A binder for this site on a bacterial Mut7-C RNAse domain-containing protein had to suit several kinds of chemistry at once. Greasy leucine and isoleucine side chains lay beside positively charged arginines and exposed backbone groups, which are costly to bury without a hydrogen-bonding partner. All structures and outcomes here were computed, with each effect judged from a model of the interface and none measured in a laboratory.

Target sequence: MENDGAKAPVFVVSANLLGLARWLRFLGFSTEIRTDPGKITVFLREHPEAIFLSAGKKQFEHVDTSQSYLLHSNFIEDQLQELNSAFEIFRRMNLLSRCSLCNVPIEPVSKADIKQQVPERVWQSFDQFWRCSRCRRIYWEGGHIERLKEKLRRLGVPVG

Starting minibinder, 64 residues: QRFSRRQRRATRRAIRFLRRRRRNGRYKVSQEDIVEVFAAAEREFGDDDELIDKYGALFAPYYD

The binder met the site with its second and third helices and the loop between them. Each round tested mutations on the best design so far, called the parent sequence.

## Round 1: three aspartates

The binder's mutations were D to Y at position 47, D to V at 49 and D to H at 53. These aspartates had, respectively, paired with target R147, paired with target R22, and hydrogen-bonded to the backbone of target L18 and G19.

The variant was a poorer predicted binder and was discarded. It could not be placed reliably, perhaps because so much acidic character vanished from a basic site.

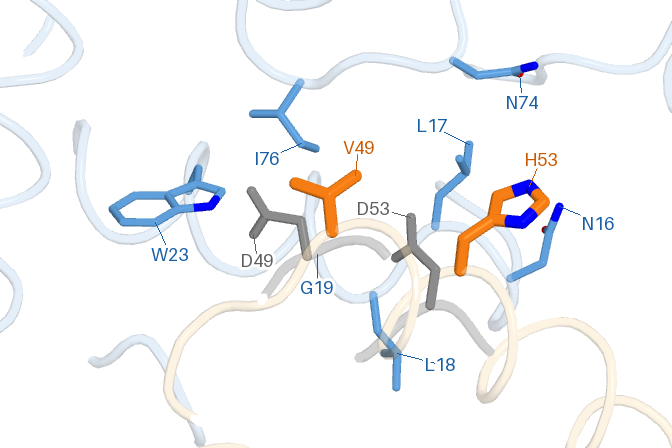
D53H and D49V, laid onto the parent's pose near target L18, G19 and W23, with old side chains gray, new ones orange and target residues blue. Only one of the repeated predictions is pictured each time, with dashes for its possible hydrogen bonds; some don't hold up in repeat predictions, and the text doesn't count them.

## Round 2: aromatic rings

E to W at position 42 accompanied D to Y at 47. The old acids had formed salt bridges, the first with target R22 and R137, the second with R147.

This pair underperformed badly in silico and was dropped. No dependable pose emerged, and bulky neutral rings were probably poor substitutes for carboxylates among the arginines.

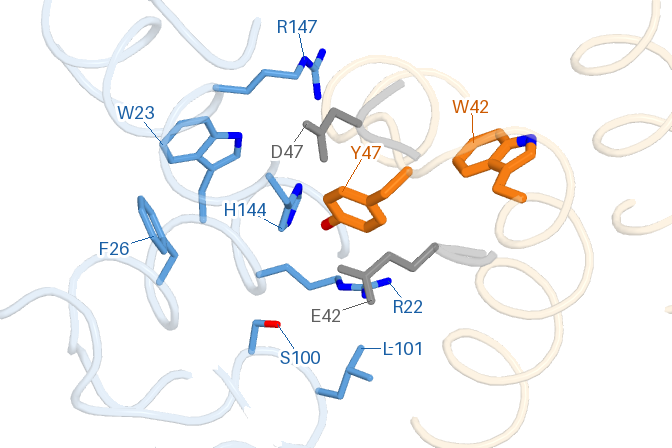
D47Y and E42W beside target R22, W23, H144 and R147.

## Round 3: close chemical relatives

The mutations were D to E at position 47, D to N at 53 and D to E at 64. The first two aspartates had engaged target H144 and R147 and the L18–G19 backbone, while the third grazed target D36.

Predicted binding was essentially unchanged, so the parent sequence stayed. The binder's E47 and N53 preserved those polar contacts, suggesting tolerance of similar groups, although its E42 lost the salt bridge to target R22.

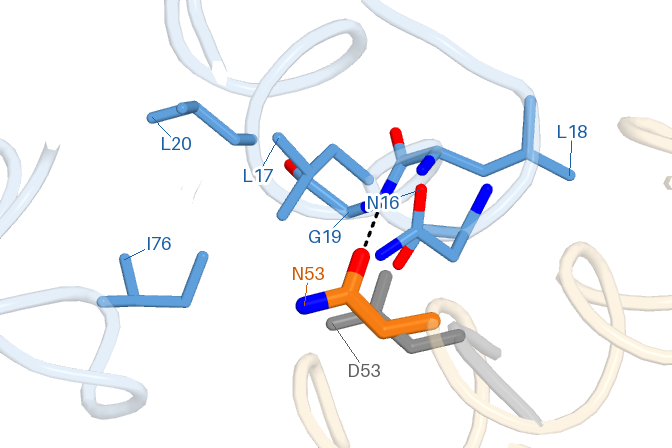
D53N beside target N16 through L20.

## Round 4: positions 31 and 53

Q to H at position 31 joined D to N at 53. Both old residues had hydrogen-bonded to target backbone, the glutamine at I33 and the aspartate at L18 and G19.

The variant was a better predicted binder and became the parent sequence. Its H31 packed against target C102 and R134 and hydrogen-bonded to R134, while its N53 kept the aspartate's contacts. The ring's ability both to pack and to bond was a plausible cause, though it was not tested alone. The binder's D49 also switched its salt bridge from target R22 to K151.

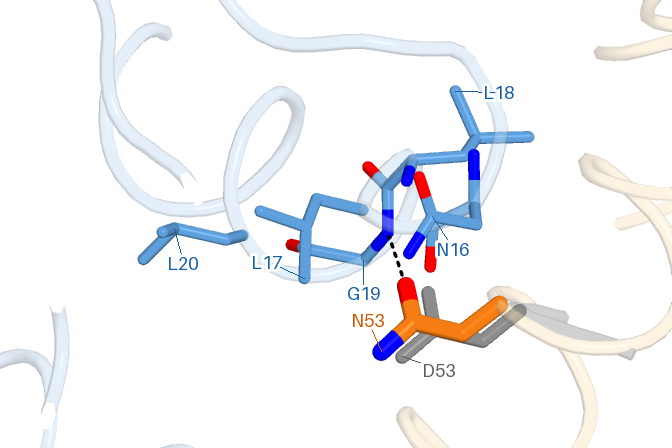
D53N with target N16, L17, L18 and G19.

## Round 5: smaller side chains

This round combined F to T at position 38, E to D at 42 and E to V at 50. The phenylalanine had rested on target L18 and I33, the first glutamate had bridged R22 and R137, and the second had lain against F75.

The variant performed about like its parent in silico and was not adopted. Its D42 kept both salt bridges and its V50 made no lasting contact. Its T38 lost target I33 but gained a backbone hydrogen bond with R22, possibly an even trade.

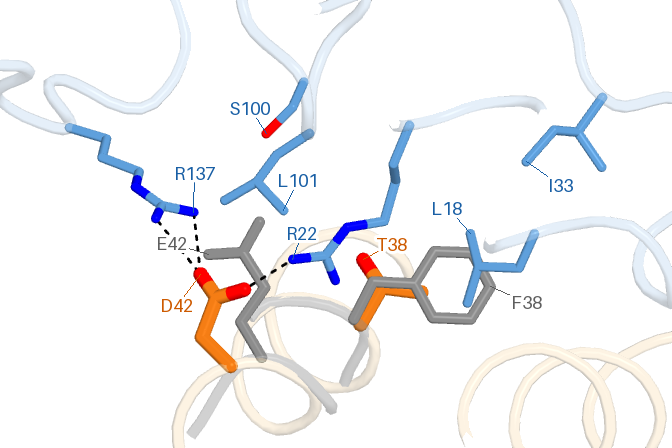
E42D and F38T among target L18, R22, I33 and R137.

## Round 6: charges on the third helix

E to R at position 50 came with N to D at 53. The glutamate had touched target F75, and the asparagine had bonded to the L18–G19 backbone.

This design was expected to be a stronger binder, and both mutations were kept. Its R50 only brushed target N74 and F75, the restored D53 made the same contacts as asparagine, and its I52 gained target G19. Such modest differences did not clearly explain the gain.

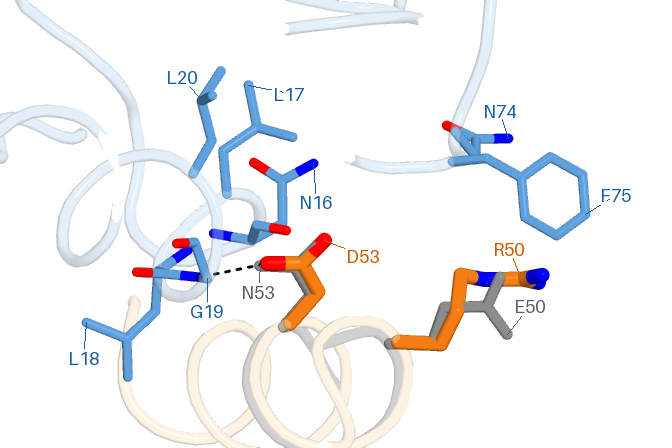
N53D and E50R near target L18, G19, N74 and F75.

## Round 7: tyrosines exchanged

The binder received Y to G at position 27, F to Y at 38 and Y to I at 63. Position 27 had made no steady contact, 38 had packed on target L18 and I33, and 63 on A15 and I33.

The trio outperformed the parent sequence in silico and replaced it. Binder Y38 kept the phenylalanine's partners, I63 retained only target I33, and G27 stayed clear. Binder E42 gained a hydrogen bond to target H144 and D47 reached W23, hinting at a subtle reseating that no single mutation could claim.

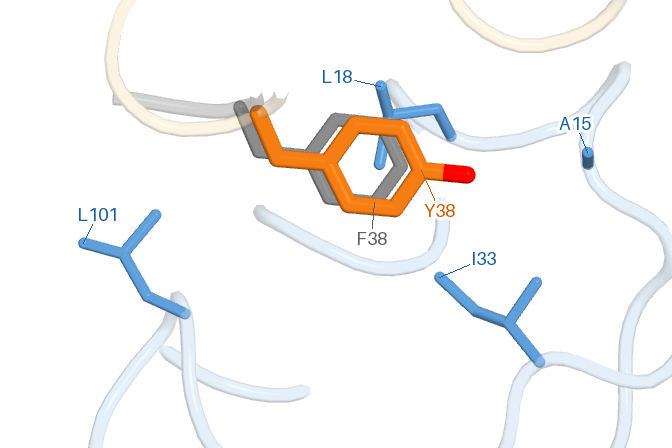
F38Y beside target A15, L18, I33 and L101.

## Round 8: the loop and third helix

The mutations were G to P at position 46, K to Q at 54 and Y to L at 62. Only the glycine had approached the target, skimming R22.

A much poorer predicted binder resulted and was rejected. Its P46 made a backbone hydrogen bond with target R147, but the pose shifted and binder H31 lost its bond to target R134. Proline may have constrained the loop, or losing the tyrosine may have disturbed the fold.

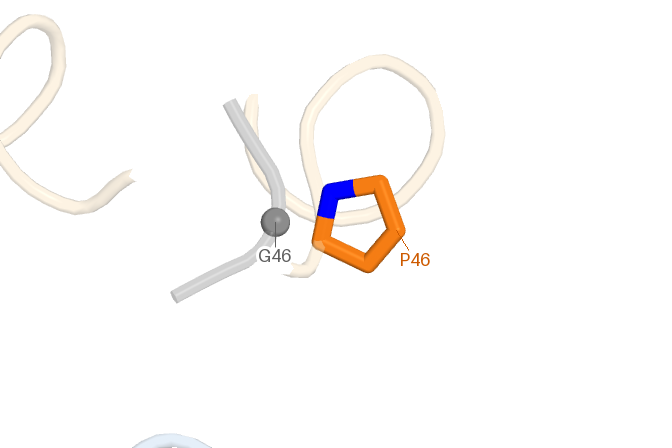
G46P, with the old binder laid onto the new pose and no target residue close enough to draw.

## Round 9: positions 24 and 62

N to A at position 24 was paired with Y to L at 62. Neither old residue had touched the target consistently.

The variant was expected to bind far more weakly and was set aside. It had no trustworthy pose, which lost contacts could not explain. The mutation shared with round 8 raised the possibility that the binder's Y62 supported its own structure.

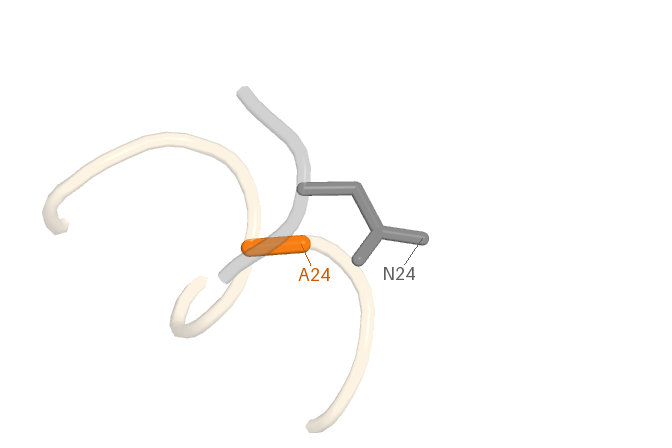
N24A, with no target residue near enough to show.

## Round 10: positions 24, 54 and 59

N to A at position 24 and K to Q at 54 returned, alongside F to L at 59. None of the old residues had held a steady target contact.

This combination outperformed its parent in silico and was carried forward. The new residues also stayed off the target, and a few contacts elsewhere disappeared, so the interface offered no explanation. Since the first two mutations were tolerated here, suspicion for rounds 8 and 9 fell further on the leucine at binder position 62.

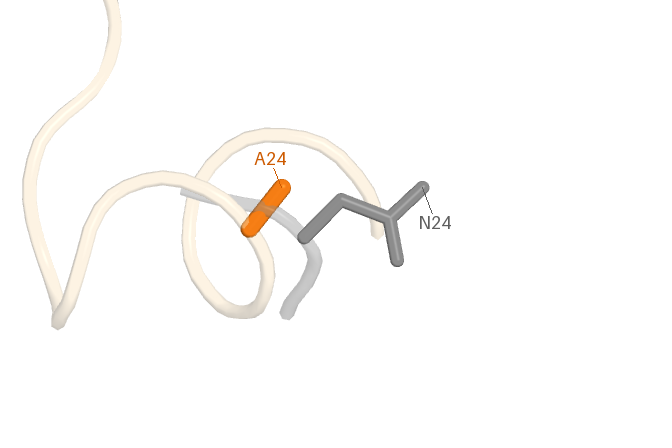
N24A, without any target residue in drawing range.

## Round 11: positions 38, 53 and 64

Y to F at position 38 came with D to H at 53 and D to E at 64. The tyrosine had packed on target L18 and I33, while the aspartates had bonded to target backbone at L18–G19 and T35–D36, respectively.

The variant underperformed in silico and was not kept. Its F38 and E64 largely preserved their contacts, but its H53 bonded to target G19 and L20 instead. The ring may have matched this backbone less well than a compact carboxylate.

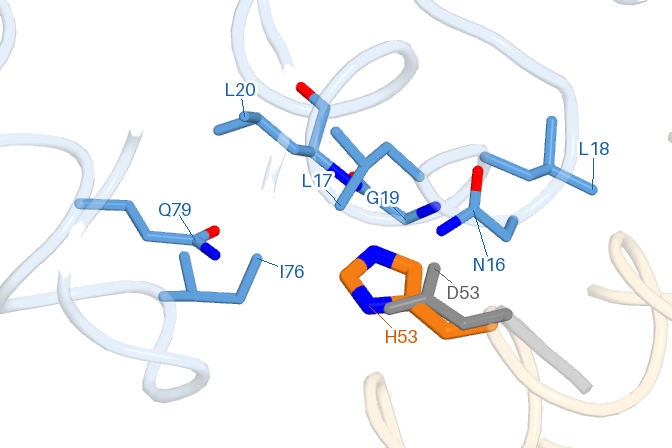
D53H beside target L17, L18, G19 and L20.

## Round 12: toward the C-terminus

The mutations were D to I at position 53, A to Q at 57 and D to K at 64. The aspartates had made their backbone hydrogen bonds, and the alanine had sat against target N16.

Predicted binding was far weaker, leaving the parent sequence in place. No reliable pose was found. Isoleucine's side chain cannot hydrogen-bond, glutamine may have crowded target N16, and lysine reversed a charge, so any could have contributed.

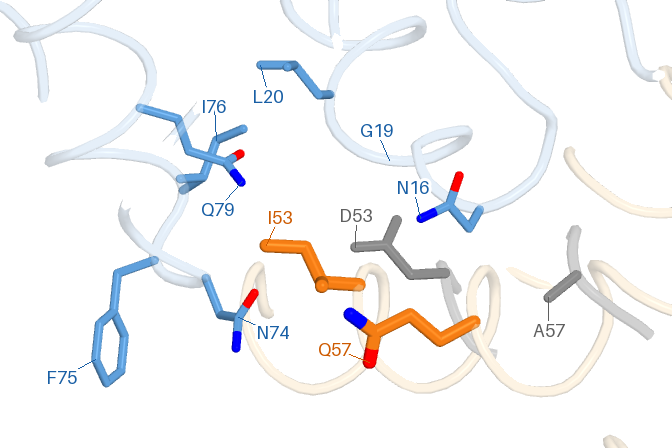
D53I and A57Q near target N16, G19, L20 and I76.

## Round 13: positions 47 and 52

D to A at position 47 accompanied I to F at 52. The aspartate had engaged target W23, H144 and R147, and the isoleucine had packed on L18 and R22.

The pair gave a much poorer predicted binder and was abandoned. Its F52 kept the old partners and added target G19, but its A47 scarcely reached R147. Losing the salt bridge and the hydrogen bond to target H144 was the likelier cause, although the larger ring was not cleared.

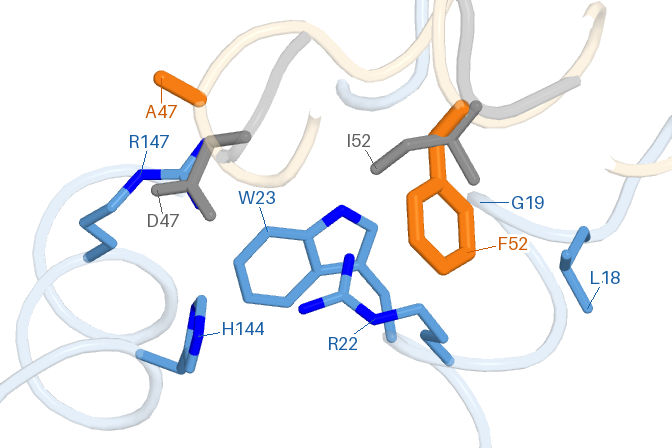
I52F and D47A among target L18, R22, H144 and R147.

## Round 14: larger side chains

This round introduced Y to W at position 38, D to E at 49 and D to Q at 53. The old residues had contacted target L18 and I33, W23, and the L18–G19 backbone, respectively.

In silico the variant underperformed by a wide margin, and it was dropped. Its W38 added target A15 and its E49 added I76 and K151, yet its Q53 bonded to the L17 backbone instead and its A39 lost L101. The extra contacts apparently did not compensate for a disturbed fit.

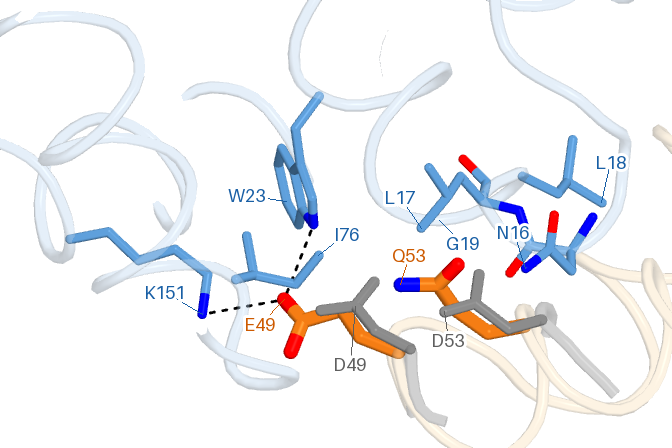
D53Q and D49E near target L17, G19, W23 and K151.

## Round 15: positions 31, 42 and 53

H to A at position 31 joined E to D at 42 and D to V at 53. The histidine had held target C102 and R134, the glutamate R22 and R137, and the aspartate the L18–G19 backbone.

This variant was expected to be a much weaker binder and was rejected. Its placement was unreliable. Aspartate at binder position 42 had been tolerated in round 5, making the lost hydrogen-bonding groups at 31 and 53 the stronger suspects.

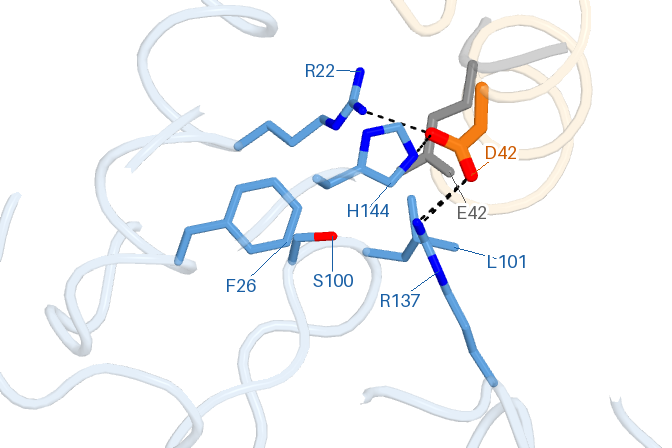
E42D beside target R22, R137 and H144.

## Round 16: positions 35, 47 and 52

The mutations were V to M at position 35, D to Y at 47 and I to R at 52. The valine had packed on target L101, the aspartate had paired with R147, and the isoleucine had touched L18 and R22.

The result was a far poorer predicted binder, and the parent sequence stood. No credible pose formed. Removing an acid while placing arginine near target R22 probably worsened the charge match.

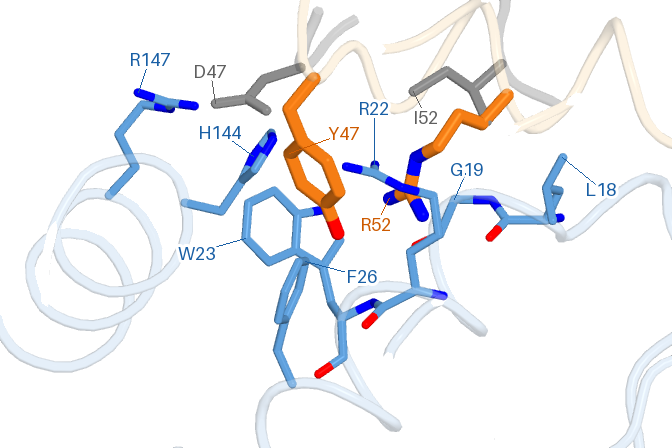
D47Y and I52R, laid onto the parent's pose near target L18, R22, H144 and R147.

## What the predictions favored

The round 10 design was best overall, a far better predicted binder than the start, with a confidently modelled interface. It carried N24A, Y27G, Q31H, F38Y, E50R, K54Q, F59L and Y63I.

Final sequence: QRFSRRQRRATRRAIRFLRRRRRAGRGKVSHEDIVEVYAAAEREFGDDDRLIDQYGALLAPYID

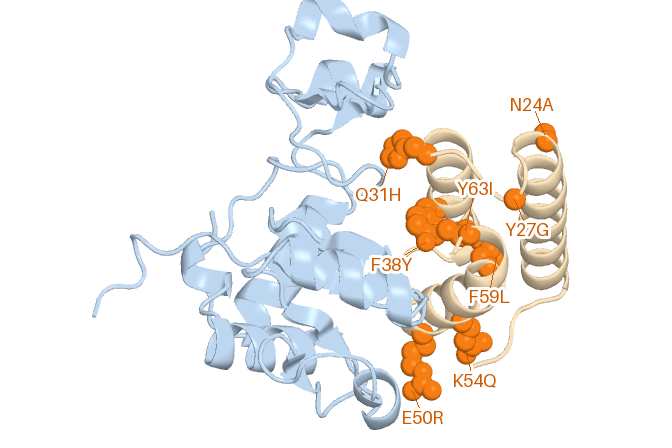
The final complex, with the target pale blue, the binder pale orange and side chains differing from the start as orange spheres.

The predictions favored acids at binder position 42, facing target R22 and R137, and at 47, facing H144 and R147. Position 53 suited a compact aspartate or asparagine against the target's L18–G19 backbone, and 31 a histidine against C102 and R134. Hydrophobic packing came from binder V35 and A39 on target L101, Y38 on L18 and I33, and I52 on L18. Binder D49 met target W23, A57 met N16, and D64 bonded to the T35–D36 backbone.

Although mutations were always tested in groups, the predictions argued against removing the acids at binder positions 42 and 47, placing larger or nonpolar residues at 53, and replacing Y62 with leucine, even though that tyrosine made no steady target contact.